The target was a stress-response A/B barrel domain-containing protein from Actinomycetes.

Target sequence: MITHTMLVSFADPIPDEELERFVSDIENAMADTGVVRRFHAQRHIAVDGEQAIPAFIATAVLQFEVSSEADLATLFAAPGASPVIHTWQARRPYRVAWVNHETSA

Starting nanobody, numbered sequentially along the chain: QVQLQESGGGLVQPGGSLRLSCAASGFTVSDYEMSWVRQAPGEGREWVSSINPIDGRTYYADSVKGRFTIARDNVKNTLYLLMDSLKSDDTAVYYCARSNFYDGEILSWGQGTQVTVSS

Folding the sequences together gives this model.
């Protein structure tokens, strides 16, 4: 079992309802591949003074569990993801950091 | 110095056609995911179309699919948007954008060209 972990950081503050729409749109686009076994998403919990930290501070984390490296390749080739990604990037610019790792037991 | 310069906008009647151009300098258009994004007055930005640098696959927003065509000319280092069957809802400033193909992050923008579809 492999997890694709995706950290997203919106350039400007995003309303909670818009963040929920973003998460749902990405989930649906990835689910359409048929290879996603589990999906998790969580919001960032802020700490006082974090704005002074010179680091990538994400708005949310999204995680997609897949069964194999072949399924991981299918997830990355998701044709429905590109329109969703471009739509959101035009409307609300964001940056991404990601890693593929073994799923914790 | 990365530059993107849009041209070809103008006033057109409903049902008409236009071709937008985006002349690029400071980078090679085929190395990036190139996009058209539009913005009507008082509205948010709306993604229109993209072309993938690796396989040349094209993508379109549902609102323009079947009417617009994105293309690139690697010799001229230029991106195009061929717009057919124009509607009043297509009235906007059209921007050329250079994106990271992996996550879609917009790295640079053009100055835009006005398209007006008058009824």
């Amino acid at each position: 079992m492999i997890t694709h972990t995706m950290l997203v950081s919106f350039a400007d503050p995003i309303p909670d309802e818009e963040l929920e729409r973003f998460v749902s749109d990405i989930e649906n686009a990835m689910a359409d591949t048929g290879v996603v076994r589990r999906f998790h998403a969580q919001r960032h919990i802020a700490v006082d003074g974090e704005q002074a930290i010179p680091a990538f501070i994400a708005t949310a984390v999204l995680q997609f569990e897949v069964s194999s490296e072949a399924d991981l390749a299918t997830l990355f080739a998701a044709p429905g993801a590109s329109p969703v990604i471009h739509t959101w990037q035009a409307r609300r610019p964001y940056r991404v950091a990601w890693v593929n790792h073994e799923t914790s037991a | 110095q990365v530059q993107l310069q849009e041209s070809g906008g103008g006033l057109v009647q409903p049902g008409g056609s236009l071709r937008l151009s985006c002349a690029a300098s400071g980078f090679t258009v085929s190395d990036y995911e190139m996009s058209w994004v539009r913005q009507a007055p008082g509205e948010g930005r709306e993604w229109v179309s993209s072309i993938n640098p690796i396989d040349g696959r094209t993508y379109y927003a549902d609102s323009v699919k079947g009417r617009f065509t994105i293309a690139r000319d690697n010799v001229k280092n230029t991106l195009y948007l061929l717009m057919d069957s124009l509607k009043s809802d297509d009235t906007a400033v059209y921007y050329c954008a250079r994106s990271n193909f992996y996550d879609g992050e917009i790295l640079s923008w053009g100055q835009g060209t006005q398209v007006t579809v008058s009824s």

All structures and binding effects described here were inferred by computation, not measured.

## Design 1: CDR2 and CDR3

The binder's first mutations were Y59->M in CDR2 and G104->N and E105->I in CDR3. Y59 had rested against the target's helical S82 and P83, G104 had grazed target I85, H86 and Q89, and E105 had lain against R95 on a target strand.

The design came out far behind the starting nanobody in the prediction, so that remained the reference. No reliable binding pose emerged, and the loss could not be assigned to one mutation.

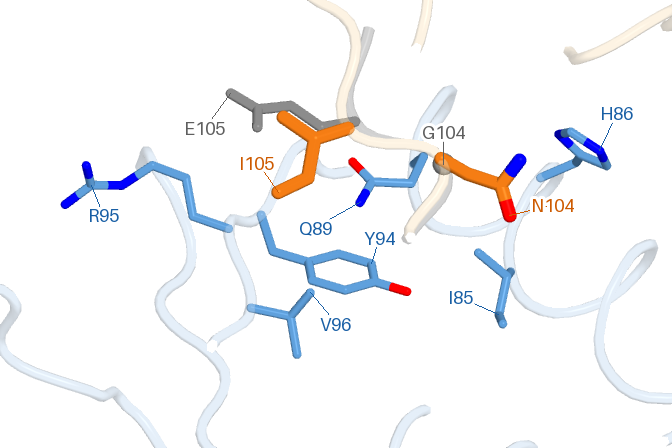
E105->I and G104->N near target H86, Q89 and R95, with old side chains gray, new ones orange and target residues blue. In every panel, a dashed line is a polar contact in that particular model; only those that persist from model to model count as bonds in the text.

## Design 2: Proline, arginine and aspartate

Y59->P, G104->R and E105->D altered the same binder positions, which faced target S82 and P83, the helix around H86, and R95, respectively.

Together they were predicted to destabilize the complex severely, and the binder could not be placed with confidence. Proline may have distorted the CDR2 backbone, while arginine may have crowded the target helix.

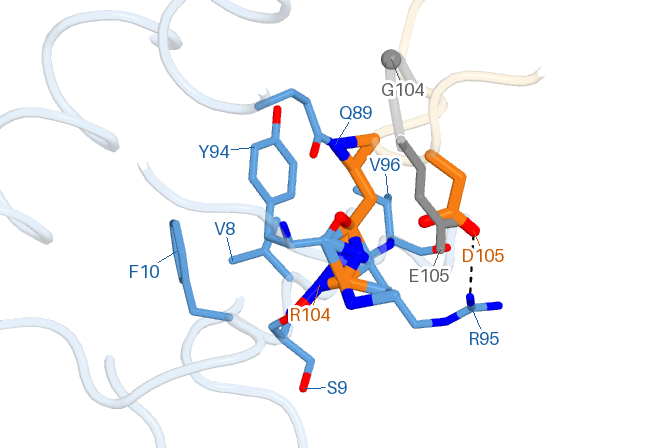
G104->R and E105->D with target residues including Q89, Y94, R95 and V96.

## Design 3: Two small residues

S50->P was paired with G104->R. Binder S50, in CDR2, had sat against target H86, which G104 also brushed.

The prediction put this design far behind the reference, again without a dependable pose. Both substitutions restricted backbone freedom near H86, and either could have been responsible.

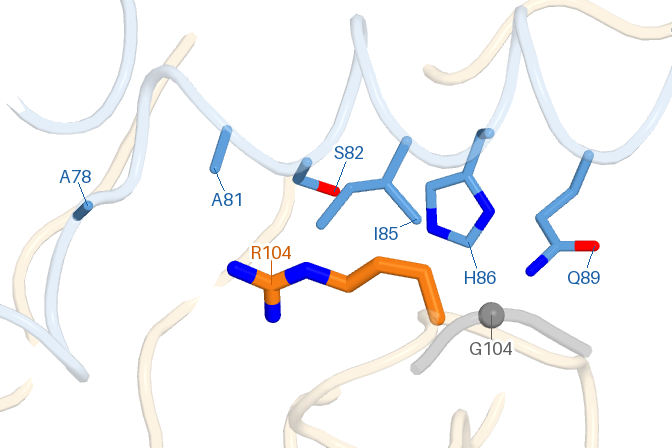
G104->R beside target S82, I85, H86 and Q89.

## Design 4: CDR1 and CDR3

Next came E33->Q, Y102->A and G104->S. Binder E33 in CDR1 had packed against and hydrogen-bonded to target H86, Y102 had done likewise with target W98, and G104 had skimmed the helix.

A large destabilization was predicted, with no convincing pose. Losing the tyrosine's ring and hydroxyl was one plausible cost, inseparable here from losing the acid and the glycine.

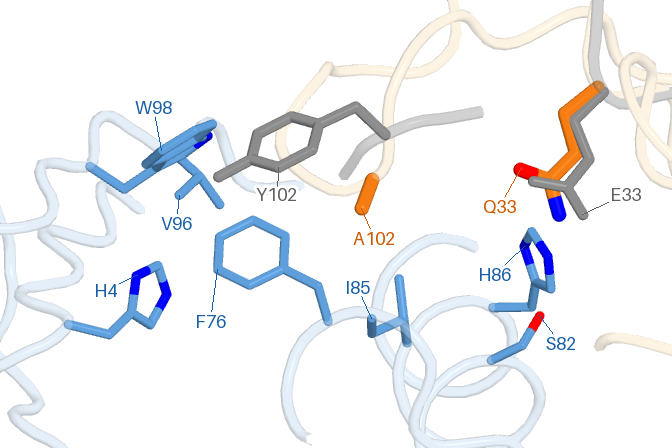
Y102->A and E33->Q laid onto the earlier design's pose, near target F76, H86 and W98.

## Design 5: Polar exchanges in CDR3

This design carried S99->N and D103->T. Binder S99 had no consistent target contact, while D103 leaned on target V96 and hydrogen-bonded through its own backbone to target Q89.

It came out ahead in the prediction and became the reference. N99 now reached target H86, and T103 kept both contacts of the aspartate. The gain could have reflected the added packing, a better match between uncharged threonine and nonpolar V96, or both.

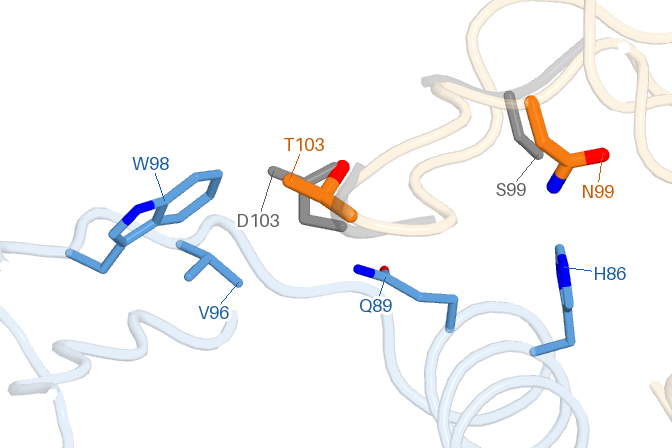
D103->T and S99->N with target H86, Q89, V96 and W98.

## Design 6: Arginine and tyrosine

E33->R reversed the charge of a binder residue bonded to target H86, and T103->Y enlarged the one touching target V96 and Q89.

The pair was predicted to destabilize the complex greatly. Yet Y103 kept the old contacts, hydrogen-bonded to target H4 and packed against M6, I85 and W98. R33 still touched H86 but lost the hydrogen bond. The charge reversal, or strain from fitting the ring, may have outweighed the added contacts.

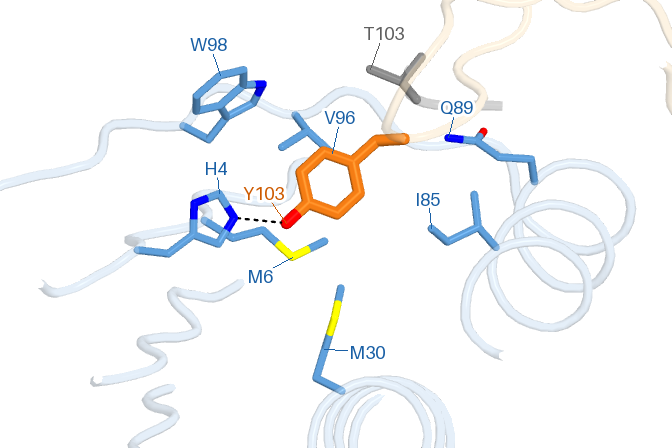
T103->Y among target H4, M6, I85, V96 and W98.

## Design 7: Neighbors in CDR3

N100->R and F101->Y changed adjacent binder residues, neither in sustained contact with the target.

The mutations were predicted to stabilize the complex, and both were carried into the new reference. Neither new residue made a steady contact, but binder Y102 gained a hydrogen bond to the backbone of target F76. That suggested an indirect effect, perhaps a shift in how the loop sat.

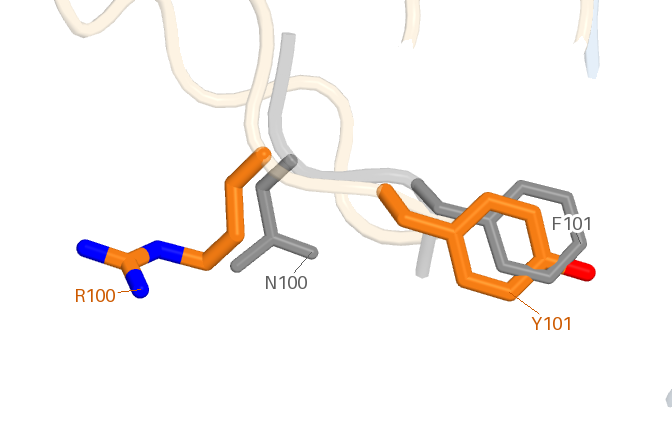
N100->R and F101->Y, with no target residue near enough to be drawn.

## Design 8: A proline and CDR3 charges

P53->V in CDR2 accompanied T103->D and E105->R. Binder P53 had no lasting contact, T103 met target V96 and Q89, and E105 by now only brushed target Q89 and R95.

In the prediction, this design fell far behind. D103 retained the threonine's contacts and R105 hydrogen-bonded to the backbone of target Y94, but binder Y102 lost its bond to F76. A positive charge near R95 and an acid back beside V96 were both plausible penalties.

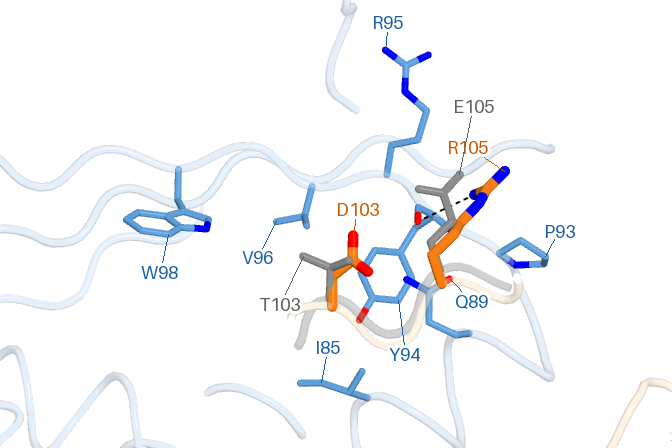
T103->D and E105->R near target Q89, Y94, R95 and V96.

## Design 9: Along the target helix

The mutations were E33->Q, G104->S and I106->M. Binder E33 had bonded to target H86, with G104 close by, and I106 had lightly touched target Q89 and A90.

They were predicted to destabilize the complex sharply. Binder S104 and S50 formed hydrogen bonds to H86, but Q33 made none, N99 lost its packing there, and M106 had no steady contact. Serine at 104 may have disturbed the arrangement around the histidine, although it was not tested alone.

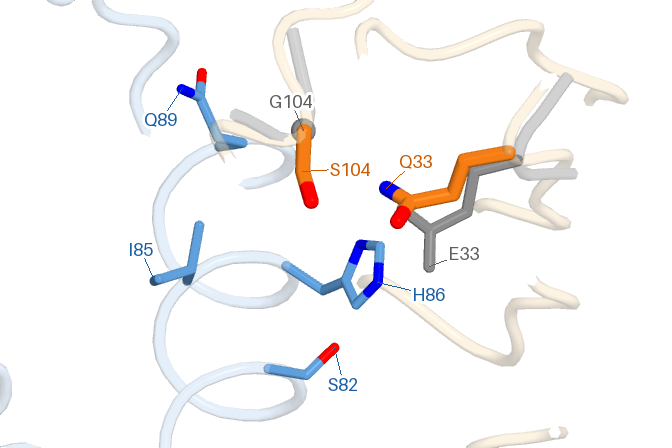
G104->S and E33->Q with target S82, I85, H86 and Q89.

## Design 10: Lysine and tyrosine

T103->K and G104->Y replaced the binder threonine against target V96 and Q89 and the glycine skirting the helix.

This combination landed far behind the reference in the prediction. Y104 packed along target S82, I85 and H86 and hydrogen-bonded to S82, while K103 kept V96 but lost the backbone bond to Q89. The ring may have levered the loop out of position.

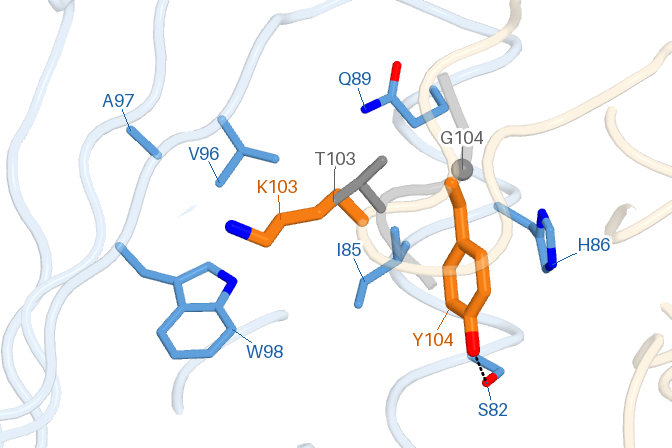
T103->K and G104->Y near target S82, I85, H86, Q89 and V96.

## Design 11: Acids and amides

D55->N changed a binder CDR2 residue with no regular target contact, and N99->E changed the asparagine resting on target H86.

The predicted result was a strongly destabilized complex. E99 hydrogen-bonded to H86, and binder Y102 traded its bond to target F76 for one to H4. Partly burying another carboxylate around the histidine may have cost more than the new bond returned.

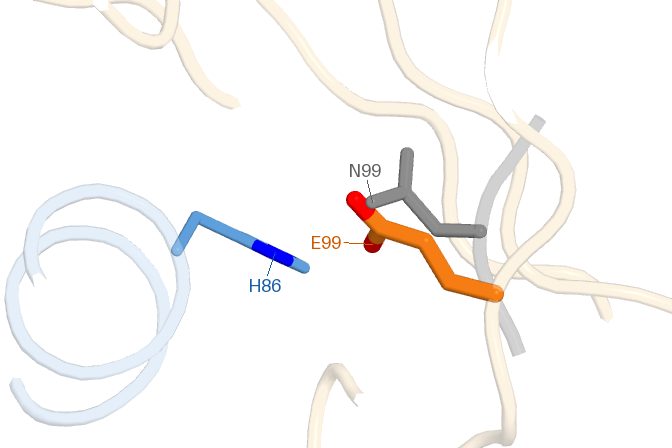
N99->E beside target H86.

## Design 12: Larger side chains near H86

S35->Y in CDR1 and G104->L enlarged two binder residues that had made only glancing contact with target H86 and, for G104, with I85 and Q89.

The design came out far behind in the prediction and had no trustworthy pose. There was probably too little room for one or both side chains.

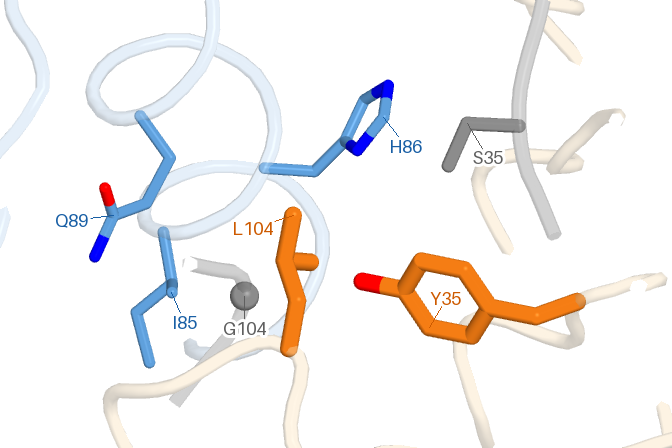
G104->L and S35->Y with target I85, H86 and Q89.

## Design 13: One mutation in each loop

E33->Y, R57->M and T103->L came together. Binder E33 had engaged target H86, T103 had engaged target V96 and Q89, and R57 had no persistent partner.

Severe destabilization was predicted. With no credible pose, contacts could not explain it, though losing the acid at 33 was one possibility.

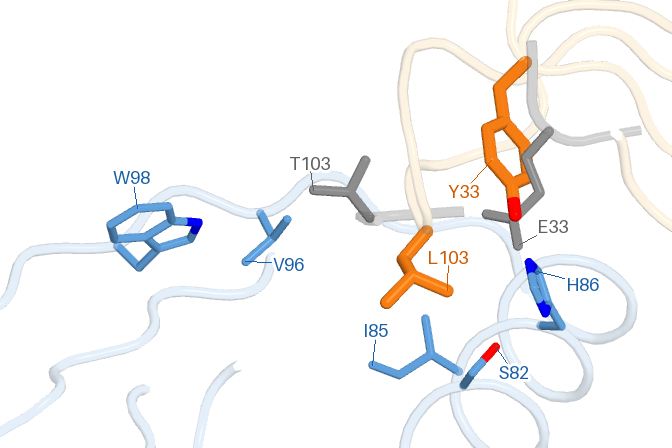
T103->L and E33->Y near target H86, V96 and W98.

## Design 14: Leucine and lysine

R57->L removed a binder charge that made no steady target contact, and T103->K introduced one at the position facing target V96 and Q89.

The prediction placed the design behind the reference. K103 preserved both contacts, hydrogen-bonded to target H4 and reached W98, while binder Y102 lost its bond to F76. A charge may have been poorly suited to this largely nonpolar patch.

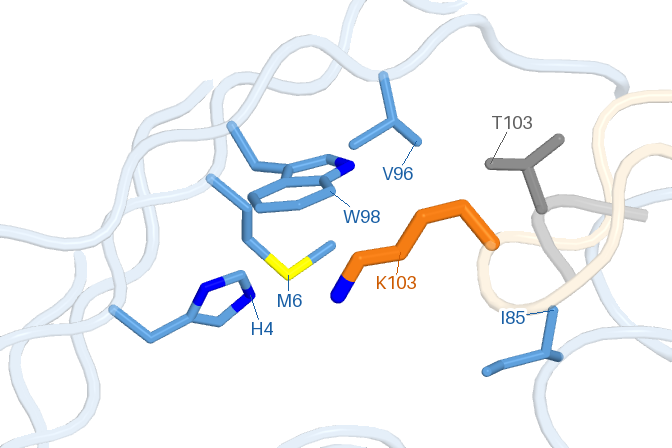
T103->K among target H4, M6, I85, V96 and W98.

## Design 15: A serine and two aromatics

This design combined E33->S, Y102->W and G104->Y. Binder E33 had bonded to target H86, Y102 had packed against target F76 and bonded to its backbone, and G104 had grazed the helix.

It was predicted to destabilize the complex. S33 scarcely reached H86, and W102 kept the packing without the hydrogen bond. Y104 again lay along target S82, I85 and H86, while binder N99 lost its packing on H86. The new helix contacts apparently did not repay these losses.

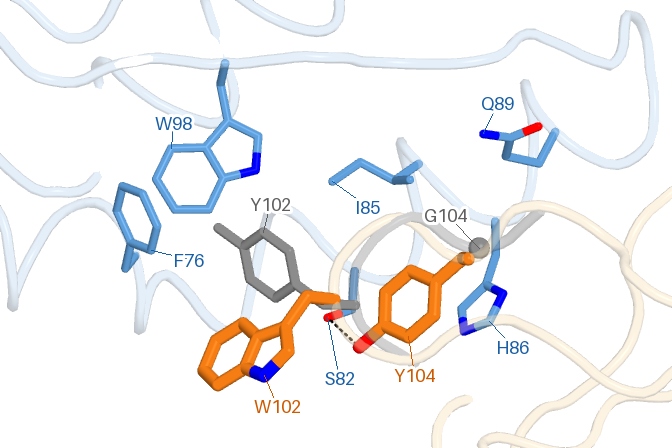
G104->Y and Y102->W near target F76, S82, I85 and H86.

## Design 16: Asparagine and leucine

S35->N and I106->L altered light contacts, those of binder S35 with target H86 and of I106 with target Q89 and A90.

The pair came out behind in the prediction. Both new residues touched the same partners just as lightly, but binder N99 no longer packed against H86. The larger residue at 35 may have nudged it aside.

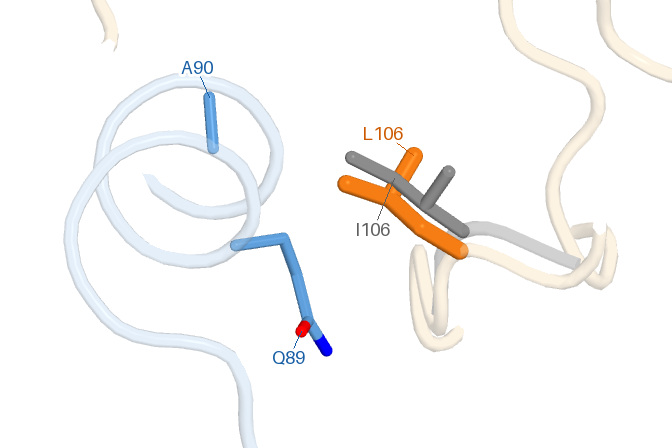
I106->L with target Q89 and A90.

## Design 17: Histidine and serine

Y59->H changed the binder ring lying on target S82 and P83, and E105->S shortened a side chain that brushed target Q89 and R95.

The prediction was essentially a tie, and the reference was retained. H59 still packed against P83, while S105 grazed Q89 and Y94. A smaller ring seemed sufficient at 59, and the acid at 105 appeared dispensable.

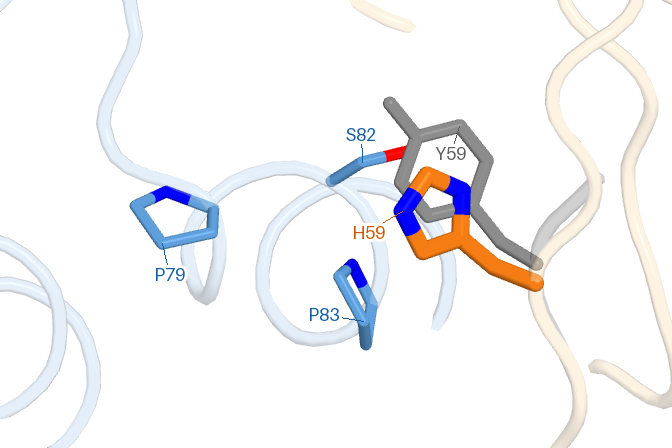
Y59->H beside target P79, S82 and P83.

## Design 18: CDR1 and CDR2

E33->D shortened the binder acid bonded to target H86, while P53->V and I54->K changed CDR2 residues without steady target contacts.

These mutations were predicted to stabilize the complex, and the design became the reference. D33 only just reached H86, and V53 and K54 made no lasting contact. Elsewhere, binder S50 exchanged packing on H86 for a hydrogen bond, W47 reached target T87 and Y59 reached target P79, although Y102 lost its bond to F76. The binder may have settled more closely along the helix, but no single mutation could be credited.

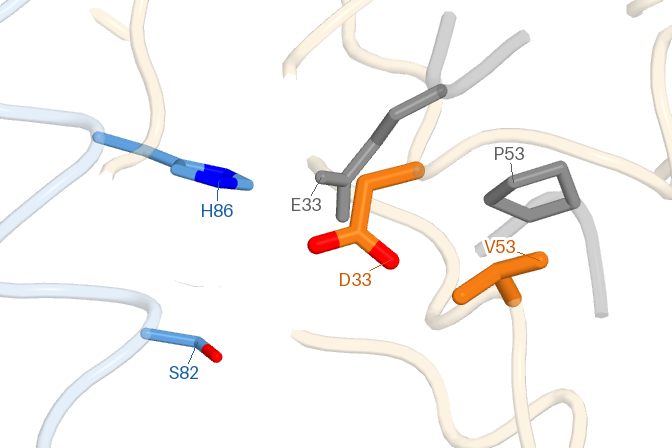
E33->D and P53->V with target S82 and H86.

## The final design

Design 18 was the best overall and came out far ahead of the starting nanobody in the prediction. It carried E33->D, P53->V, I54->K, S99->N, N100->R, F101->Y and D103->T.

Final sequence: QVQLQESGGGLVQPGGSLRLSCAASGFTVSDYDMSWVRQAPGEGREWVSSINVKDGRTYYADSVKGRFTIARDNVKNTLYLLMDSLKSDDTAVYYCARNRYYTGEILSWGQGTQVTVSS

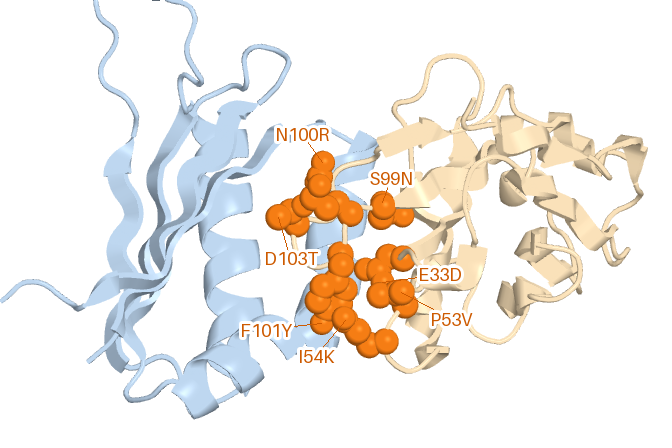
The whole final complex, with the target pale blue, the binder pale orange and side chains that differ from the start as orange spheres.

## What the predictions favored

On the target helix, the predictions favored compact polar residues around H86, flanked by nonpolar packing. In the confidently modelled final complex, binder S50 hydrogen-bonded to H86 and N99 rested against it. Framework W47 covered target P83, H86 and T87, and V37 met target A90. Binder Y59 lay on target P79, S82 and P83 and bonded to the P79 backbone, though histidine had been tolerated there.

In CDR3, they favored tyrosines that supplied hydrogen bonds, followed by a small uncharged residue. In the final model, binder Y101 bonded to the backbone of target F76, while Y102 bonded to target H4 and packed against H4, M30 and F76. Binder T103 touched target V96 and kept its backbone bond to Q89. E105 lay against target R95 and bonded to the V96 backbone, although serine had served about as well earlier.

The predictions argued for keeping glycine at binder position 104, an acid at 33 and serine at 35, and for avoiding charged or bulky residues at 103. Every design that introduced such a departure came out behind, though always with other mutations present. Extra contacts alone were a poor guide, since several designs gained hydrogen bonds and were still predicted to destabilize the complex.